# Learning what a YpoC-like domain wants from a small binder

The target is a YpoC-like domain-containing protein from Halalkalibacter, and the binder is a 71-residue miniprotein.

Target sequence: MISSFPFYFDLTEYQTPWLDFESVENKLIRLSEIQLEEVKRLKKRNDQGHLYPKMTLLIALYIDLMFWANGQKVCQLGNGLFTDIEQLTYKPYNCGDRLTFVLENITHFQAIVQLEHLFSEQRKKNAKMKIVKRKK

Starting binder: MSREEIMRELEGLTPPEKHAFEVYIEKAAGNERAVEELVELARELKKARTIKEKFSVYDKIFKVMKRVRAQ

Predicted starting complex, target first:
Amino acid sequence: MISSFPFYFDLTEYQTPWLDFESVENKLIRLSEIQLEEVKRLKKRNDQGHLYPKMTLLIALYIDLMFWANGQKVCQLGNGLFTDIEQLTYKPYNCGDRLTFVLENITHFQAIVQLEHLFSEQRKKNAKMKIVKRKK
Amino acid sequence: MSREEIMRELEGLTPPEKHAFEVYIEKAAGNERAVEELVELARELKKARTIKEKFSVYDKIFKVMKRVRAQ
Repeated sequence: MISSFPFYFDLTEYQTPWLDFESVENKLIRLSEIQLEEVKRLKKRNDQGHLYPKMTLLIALYIDLMFWANGQKVCQLGNGLFTDIEQLTYKPYNCGDRLTFVLENITHFQAIVQLEHLFSEQRKKNAKMKIVKRKK
Repeated sequence: MSREEIMRELEGLTPPEKHAFEVYIEKAAGNERAVEELVELARELKKARTIKEKFSVYDKIFKVMKRVRAQ
């Protein structure tokens, strides 16, 4: 479900993973790694038809990872999304502009690299968050 | 709209999309305007090709569901 329809839980609230991020974190990380390798493979083979929808799902996954790690669901897209991103505590440096670059260049190799960096940096922020929260 | 009419309008969506809209519509039960909006958004999603078009549809669903939850 997470990888099959963008923002499924945020839209339906069928489950609320932002309220218990640690229970879903490993699945999200594993899924992001699998999907990043698939988009790289599709790009190498110049398979634009499959690359575009896969990147769409992967971008949505990144946005969910960032928001859920901060204890929040995604509530809106468009300009409102970027306003919401500015308020998040645990996020990559300058991630709003970097995400805009990805959205504007969705099948470019440079967008795939940027998205990979965003995932990696978010994982580092999430690790720091867990250390801070484990303190008594 | 009856449940059968709604299910017919969801034909052509992928299985995950259809499931998601069934959940949206179930949560909007009793709000006929919201259900009609969701069915129209399902039609829009069937036509959407780019990430911009898809995210526009998702954003509209967010707005409908926000109104439904506020009632």

The structures and the effects on binding described here all come from computation, so they are reasonable guesses rather than measurements.

## 1. Positions 45, 51, 55 and 61

The first mutant combines leucine 45 to isoleucine, isoleucine 51 to valine, phenylalanine 55 to tyrosine and isoleucine 61 to alanine. It is predicted to bind worse than the starting design, which stays the running best. Leu45, in the binder's helix 3, makes only a marginal contact with target Phe5, and isoleucine loses it. The other three sites are in helix 4. Ile51 sits against target Tyr52, Thr56, Ile59, Leu103 and Ile106; valine no longer reaches Ile59 or Leu103. Alanine 61 nearly loses target Leu11. Tyrosine 55 actually gains hydrogen bonds to the backbone of target Thr56 and Ala60. The likeliest cost is the lost hydrophobic bulk at 51 and 61, though the substitutions were not separated.

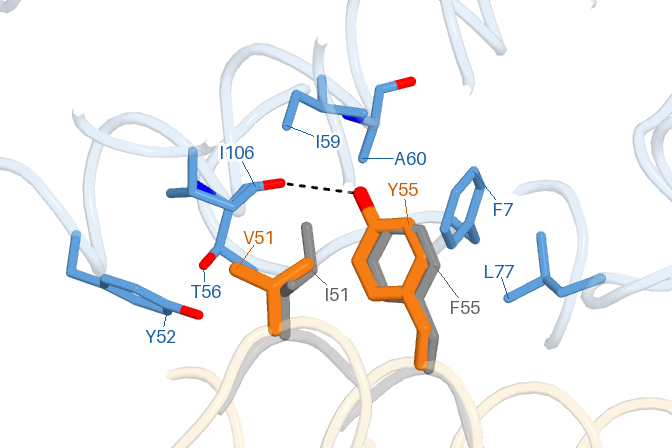
Binder substitutions F55Y and I51V, old side chains in gray and new ones in orange, near target residues Phe7, Tyr52, Thr56, Ile59, Ala60, Leu77 and Ile106 in blue. Dashes in these pictures mark polar contacts in a single prediction; the text goes by what most predictions agree on, which may be fewer bonds.

## 2. Positions 17, 55, 62 and 65

Here glutamate 17 becomes arginine, phenylalanine 55 arginine, phenylalanine 62 tryptophan and methionine 65 lysine. The combination is computed to be strongly unfavorable, and the running best is unchanged. In that design, Glu17 (helix 2) touches target Phe5, Phe55 covers Phe7 and Leu77, and Phe62 fills a site lined by Phe7, Asp10, Leu11, Val74, Cys75 and Leu77. Met65 only grazes Leu11. The model finds no reliable placement for the mutant, so its contacts cannot be compared. A plausible reason is the charge newly placed at 55, where the target offers greasy side chains.

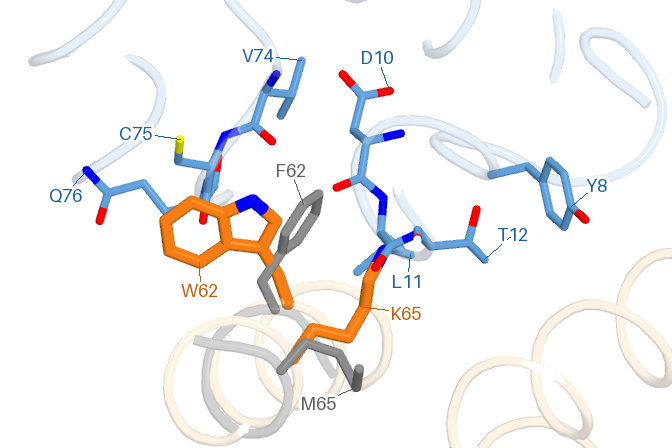
Binder substitutions F62W and M65K, laid onto the earlier design's pose, near target residues Tyr8, Asp10, Leu11, Thr12, Val74, Cys75 and Gln76.

## 3. Positions 59 and 62

This mutant carries aspartate 59 to lysine and phenylalanine 62 to leucine, both in helix 4. It is predicted to be highly deleterious, so neither is kept. Asp59's side chain hydrogen-bonds to the backbone of target Leu77; lysine still touches Leu77 but loses that bond. Leucine 62 keeps Leu11 and Leu77 and meets Gln76, but gives up Phe7, Asp10, Val74 and Cys75. Nearby, Phe55 and Tyr58 also lose Leu77. Reversing the charge at 59 may be to blame, but this pair alone cannot tell it apart from the smaller side chain at 62.

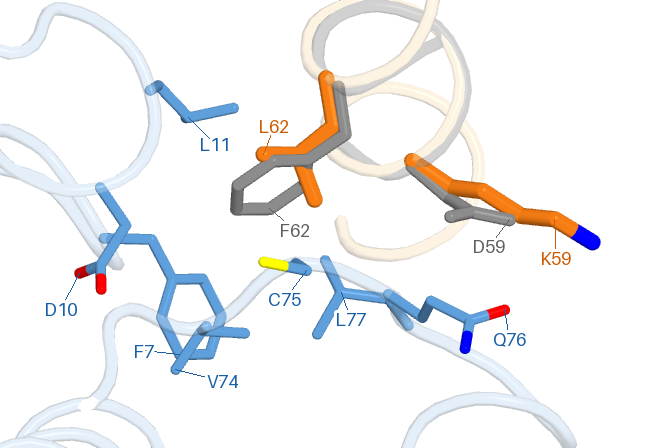
Binder substitutions F62L and D59K near target residues Phe7, Asp10, Leu11, Val74, Cys75, Gln76 and Leu77.

## 4. Positions 58 and 62

Tyrosine 58 to leucine is paired with phenylalanine 62 to tyrosine. The mutant is predicted to bind worse, and the running best stands. Leucine 58 keeps all of Tyr58's partners on the target (Phe5, Pro6, Phe7 and Leu77) and adds Leu11. Tyrosine 62 loses Phe7 and Asp10 but gains Gln76 and a hydrogen bond to the backbone of Val74. On paper this is a fair exchange, so the contacts do not explain the result.

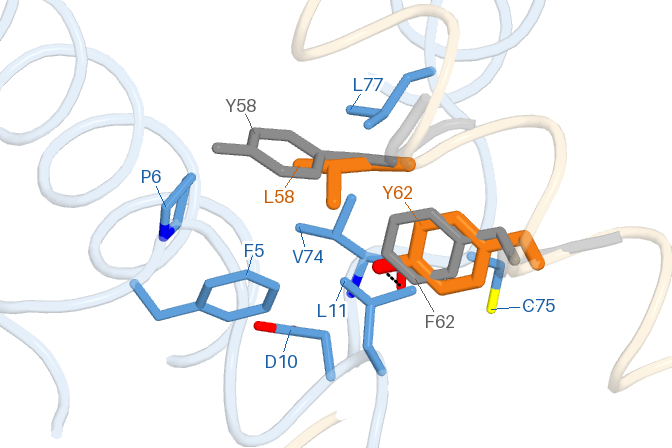
Binder substitutions F62Y and Y58L near target residues Phe5, Pro6, Asp10, Leu11, Val74, Cys75 and Leu77.

## 5. Positions 24 and 55

Tyrosine 24, in helix 2, becomes glutamate, and phenylalanine 55 becomes leucine. Together they are predicted to be neutral, and the running best is not replaced. Tyr24 rests on target Phe5, Leu11 and Thr12; glutamate keeps the last two. Leucine 55 only grazes Phe7 and Leu77, which phenylalanine covers more fully. Elsewhere, binder Arg69 loses its salt bridge with target Glu13, while binder Lys27 gains a hydrogen bond to the backbone of Thr12. That gain may offset part of the loss.

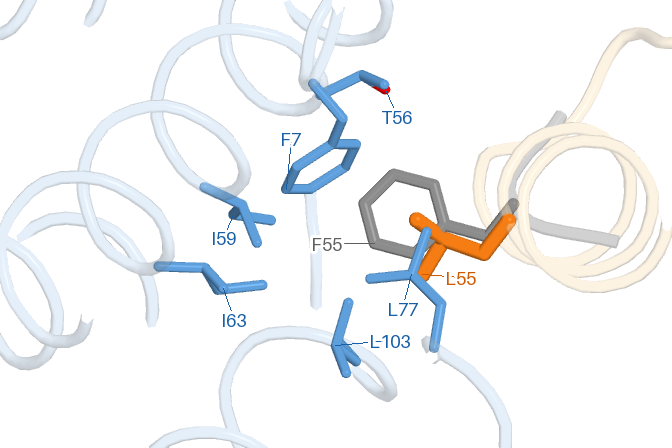
Binder substitution F55L near target residues Phe7, Thr56, Ile59, Ile63, Leu77 and Leu103.

## 6. Positions 51 and 59

Isoleucine 51 to tryptophan joins aspartate 59 to serine. The computed effect is again about neutral, and neither substitution is carried forward. Tryptophan keeps the binder's backbone hydrogen bond to target Tyr52 and adds a side-chain hydrogen bond to the backbone of Leu103, but loses Thr56 and Ile59. Serine loses Asp59's hydrogen bond to Leu77 and scarcely meets that residue. The new bond at 51 may compensate for the one lost at 59.

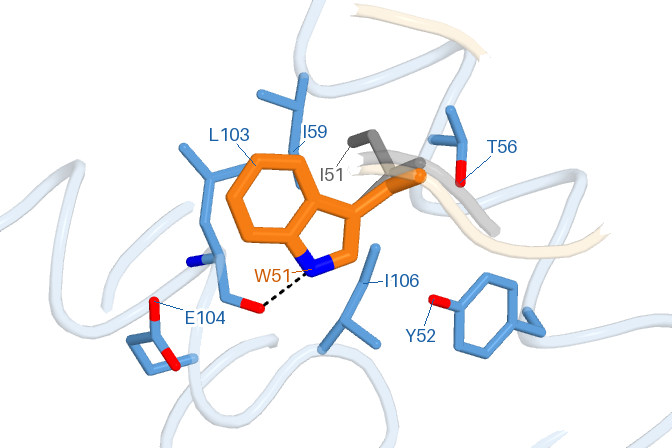
Binder substitution I51W near target residues Tyr52, Thr56, Ile59, Leu103, Glu104 and Ile106.

## 7. Positions 20 and 51

With alanine 20 to tryptophan and isoleucine 51 to leucine, the mutant is predicted to bind far worse, and it is dropped. Ala20, in helix 2, sits against target Phe5 and Tyr8; tryptophan holds only Phe5, and neighboring His19 loses Met1. Leucine 51 gives up just Ile59. Since the change at 51 looks mild, the large side chain at 20 is the likelier problem, perhaps because a space that suits alanine has little room for it.

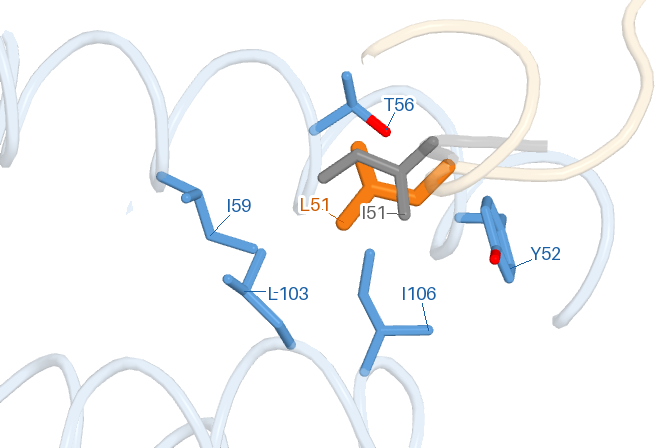
Binder substitution I51L near target residues Tyr52, Thr56, Ile59, Leu103 and Ile106.

## 8. Positions 55 and 69

Phenylalanine 55 to aspartate and arginine 69 to glutamate are computed to be highly unfavorable together, leaving the running best as it was. Arg69, late in helix 4, forms a salt bridge with target Glu13 and hydrogen-bonds to the backbone of Leu11, although target Lys73 places a like charge nearby. The mutant has no dependable predicted pose. Two charge problems probably contribute: an acid facing the hydrophobic Phe7 and Leu77, and another facing Glu13.

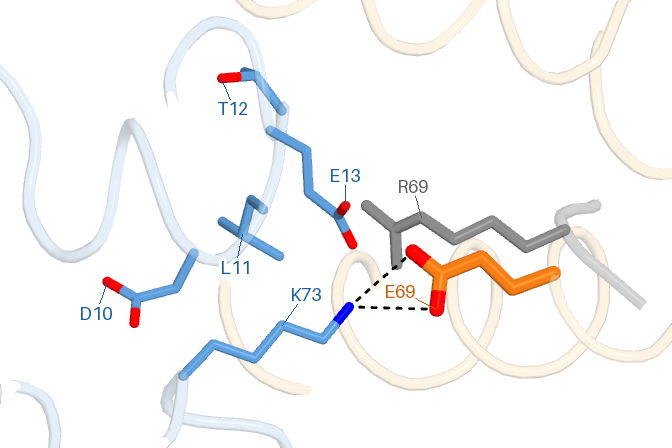
Binder substitution R69E near target residues Asp10, Leu11, Thr12, Glu13 and Lys73.

## 9. Positions 27 and 62

Lysine 27 to glutamine, in helix 2, is combined with phenylalanine 62 to leucine. The mutant is predicted to bind better and becomes the running best, so both substitutions are carried forward. Lys27 makes only a slight contact with target Thr12, whereas glutamine's side chain hydrogen-bonds to that residue's backbone. Leucine 62 touches Leu11, Cys75, Gln76 and Leu77. The same leucine appeared in trial 3 beside lysine 59, with a very different outcome, which suggests that leucine 62 was not the main fault there.

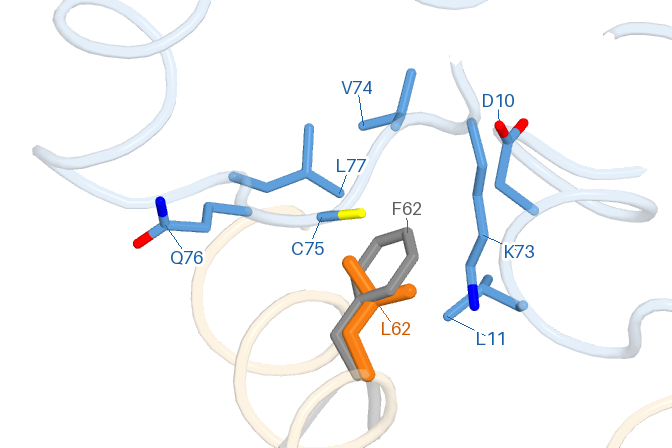
Binder substitution F62L near target residues Asp10, Leu11, Lys73, Val74, Cys75, Gln76 and Leu77.

## 10. Positions 16 and 33

Proline 16 becomes glutamate and arginine 33 becomes lysine. This pair is predicted to be beneficial, and the mutant is the new running best. Position 16, in helix 2, already touches target Ser4; glutamate adds Phe5. Position 33, in helix 3, has no steady target contact before or after. His19 regains Met1, and Asp59 gains a hydrogen bond to the backbone of Gly78. Glutamate 16 is the more obvious contributor, though its own gain is small.

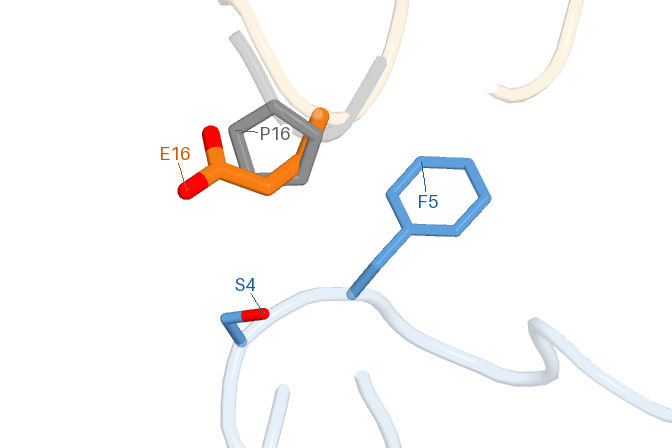
Binder substitution P16E near target residues Ser4 and Phe5.

## 11. Positions 20, 24, 27 and 59

Four substitutions arrive at once: alanine 20 to tyrosine, tyrosine 24 to valine, glutamine 27 to asparagine and aspartate 59 to valine. The mutant is predicted to bind far worse, and the running best remains. No trustworthy pose emerges, so individual effects cannot be read. One reasonable suspicion is valine 59, which cannot make Asp59's side-chain hydrogen bonds to the backbone of target Leu77 and Gly78; another is the bulky ring at 20.

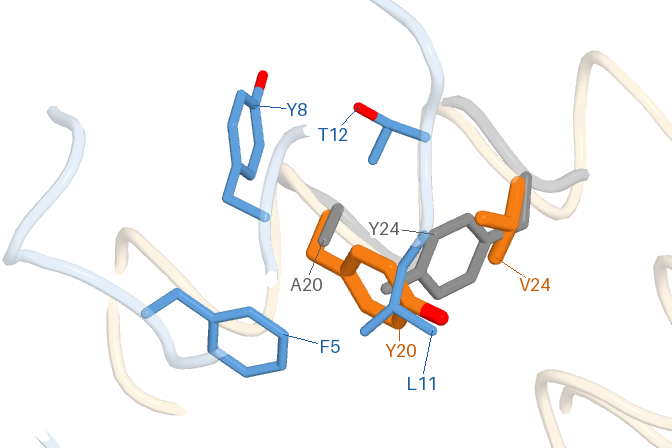
Binder substitutions A20Y and Y24V near target residues Phe5, Tyr8, Leu11 and Thr12.

## 12. Positions 51 and 69

Isoleucine 51 to threonine and arginine 69 to valine are predicted to be strongly deleterious as a pair, and are not retained. Threonine gains a hydrogen bond to target Thr56 but loses Ile59 and Leu103. Valine 69 has no steady target contact, so the salt bridge with Glu13 and the hydrogen bonds to the backbone of Leu11 and Thr12 all vanish. Losing arginine's charge and polarity is probably a large part of the cost.

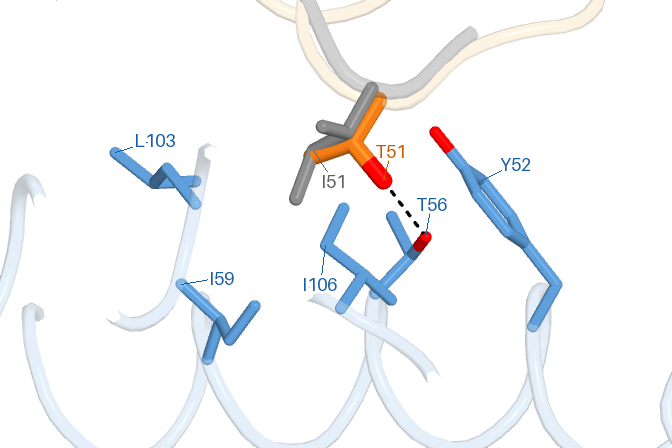
Binder substitution I51T near target residues Tyr52, Thr56, Ile59, Leu103 and Ile106.

## 13. Positions 24 and 59

Tyrosine 24 to leucine and aspartate 59 to glutamine leave predicted binding about the same, so the running best is kept. Leucine 24 still meets target Thr12 but not Leu11. Glutamine 59 retains the hydrogen bond to the backbone of Leu77 while losing the one to Gly78. Being polar, glutamine can apparently stand in for much of what aspartate does here.

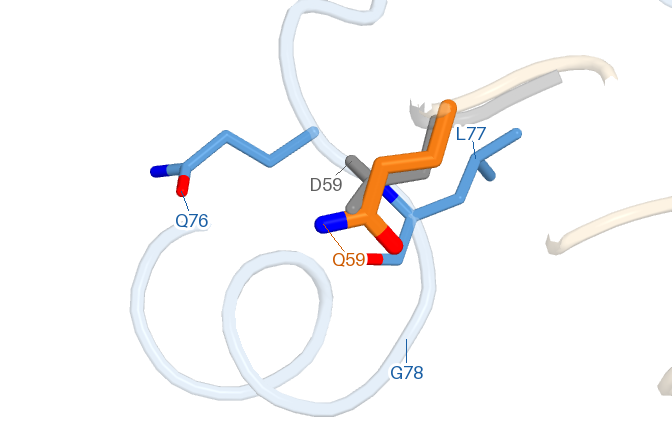
Binder substitution D59Q near target residues Gln76, Leu77 and Gly78.

## 14. Positions 15, 20, 24 and 54

This mutant joins proline 15 to glutamate, alanine 20 to valine, tyrosine 24 to leucine and lysine 54 to glutamine. It is computed to be favorable, and all four substitutions enter the running best. Valine 20 keeps target Phe5 and Tyr8, adding modest hydrophobic bulk. Leucine 24 again holds only Thr12. Glutamate 15 touches nothing on the target, and glutamine 54 just grazes Thr56. The contacts do not show where the gain comes from.

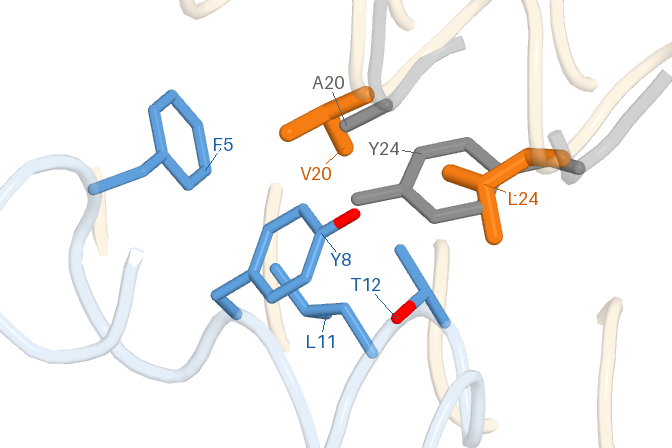
Binder substitutions A20V and Y24L near target residues Phe5, Tyr8, Leu11 and Thr12.

## 15. Positions 19 and 26

Histidine 19 to lysine and glutamate 26 to glutamine, both in helix 2, are predicted to be neutral together; the running best does not change. His19 packs against target Tyr8 and hydrogen-bonds to it, and lysine loses both interactions. Position 26 has no steady target contact in either form. The histidine's contact therefore seems to matter less than it looks, unless the change at 26 hides a cost.

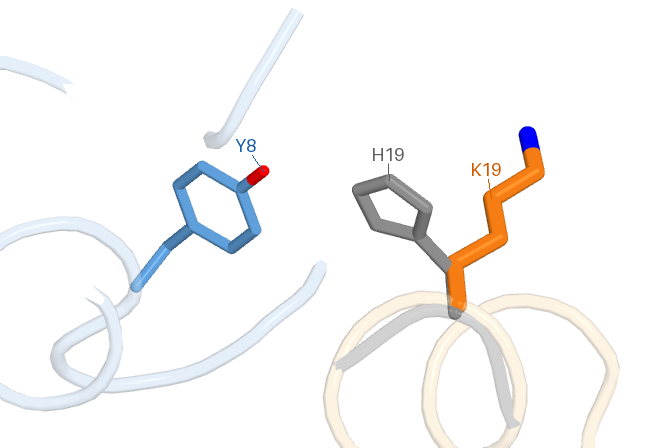
Binder substitution H19K near target residue Tyr8.

## 16. Positions 20 and 45

Valine 20 to leucine and leucine 45 to glutamate give a mutant predicted to bind about as well as the running best, which is retained. Leucine 20 keeps target Phe5 and Tyr8 and reaches Leu11, while binder Glu16 gains a hydrogen bond to Ser4. Glutamate 45 brushes Phe5, much as leucine did. The added contacts bring no predicted gain.

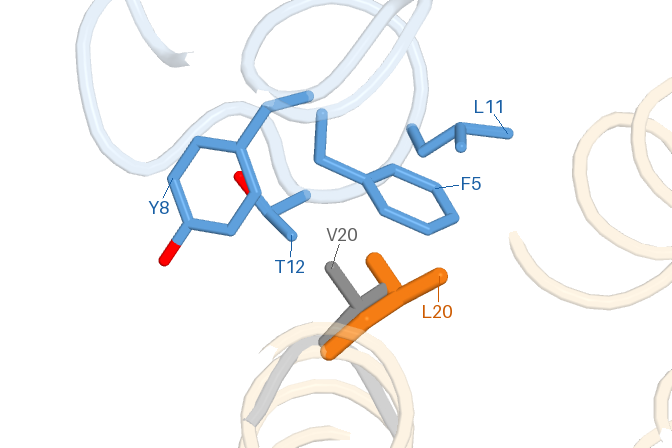
Binder substitution V20L near target residues Phe5, Tyr8, Leu11 and Thr12.

## 17. Positions 51 and 59

Last come isoleucine 51 to phenylalanine and aspartate 59 to tyrosine. Their combination is predicted to bind far worse, and the running best stands. Phenylalanine 51 loses target Thr56 and Ile59. Tyrosine 59 swaps the hydrogen bond to the backbone of Leu77 for one to Gln76, and Phe55 and Tyr58 both lose Leu77. The bulky ring at 59 may be disturbing its neighbors.

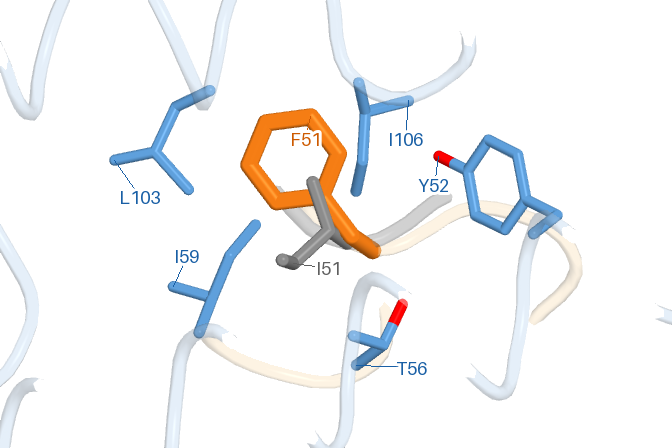
Binder substitution I51F near target residues Tyr52, Thr56, Ile59, Leu103 and Ile106.

## The final design

The overall best is the mutant from trial 14, predicted to bind far better than the starting design. It carries P15E, P16E, A20V, Y24L, K27Q, R33K, K54Q and F62L.

Final binder: MSREEIMRELEGLTEEEKHVFEVLIEQAAGNEKAVEELVELARELKKARTIKEQFSVYDKILKVMKRVRAQ

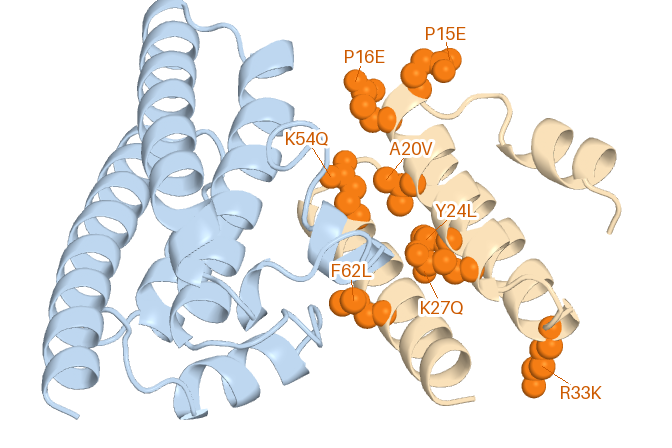
The whole final complex, with the target in pale blue, the binder in pale orange and the side chains that differ from the start as orange spheres.

## What this target wants from a binder

The predictions favor a hydrophobic stripe along helix 4. Position 51 suits isoleucine: valine, leucine, threonine and phenylalanine all appeared in losing mutants, while tryptophan came out neutral, each time with other changes. Position 55 wants an uncharged hydrophobic side chain; phenylalanine stays, leucine looks tolerable, and both mutants with a charge there fared very badly. Leucine works at 62, given a suitable partner at 59.

Around that stripe, polarity matters. Position 59 favors aspartate, with glutamine or serine tolerated; lysine, valine and tyrosine are best avoided. Arginine at 69 faces the target's Glu13, and both mutants that replaced it were far worse, though never on their own.

On helix 2, glutamine at 27 and glutamate at 16 are reasonable choices. Position 20 accepts small or medium hydrophobic side chains such as valine, but large aromatic rings are a risk. Positions 19 and 24 seem more forgiving. Because substitutions always came in groups, each of these preferences is a guide to the next design, not a settled rule.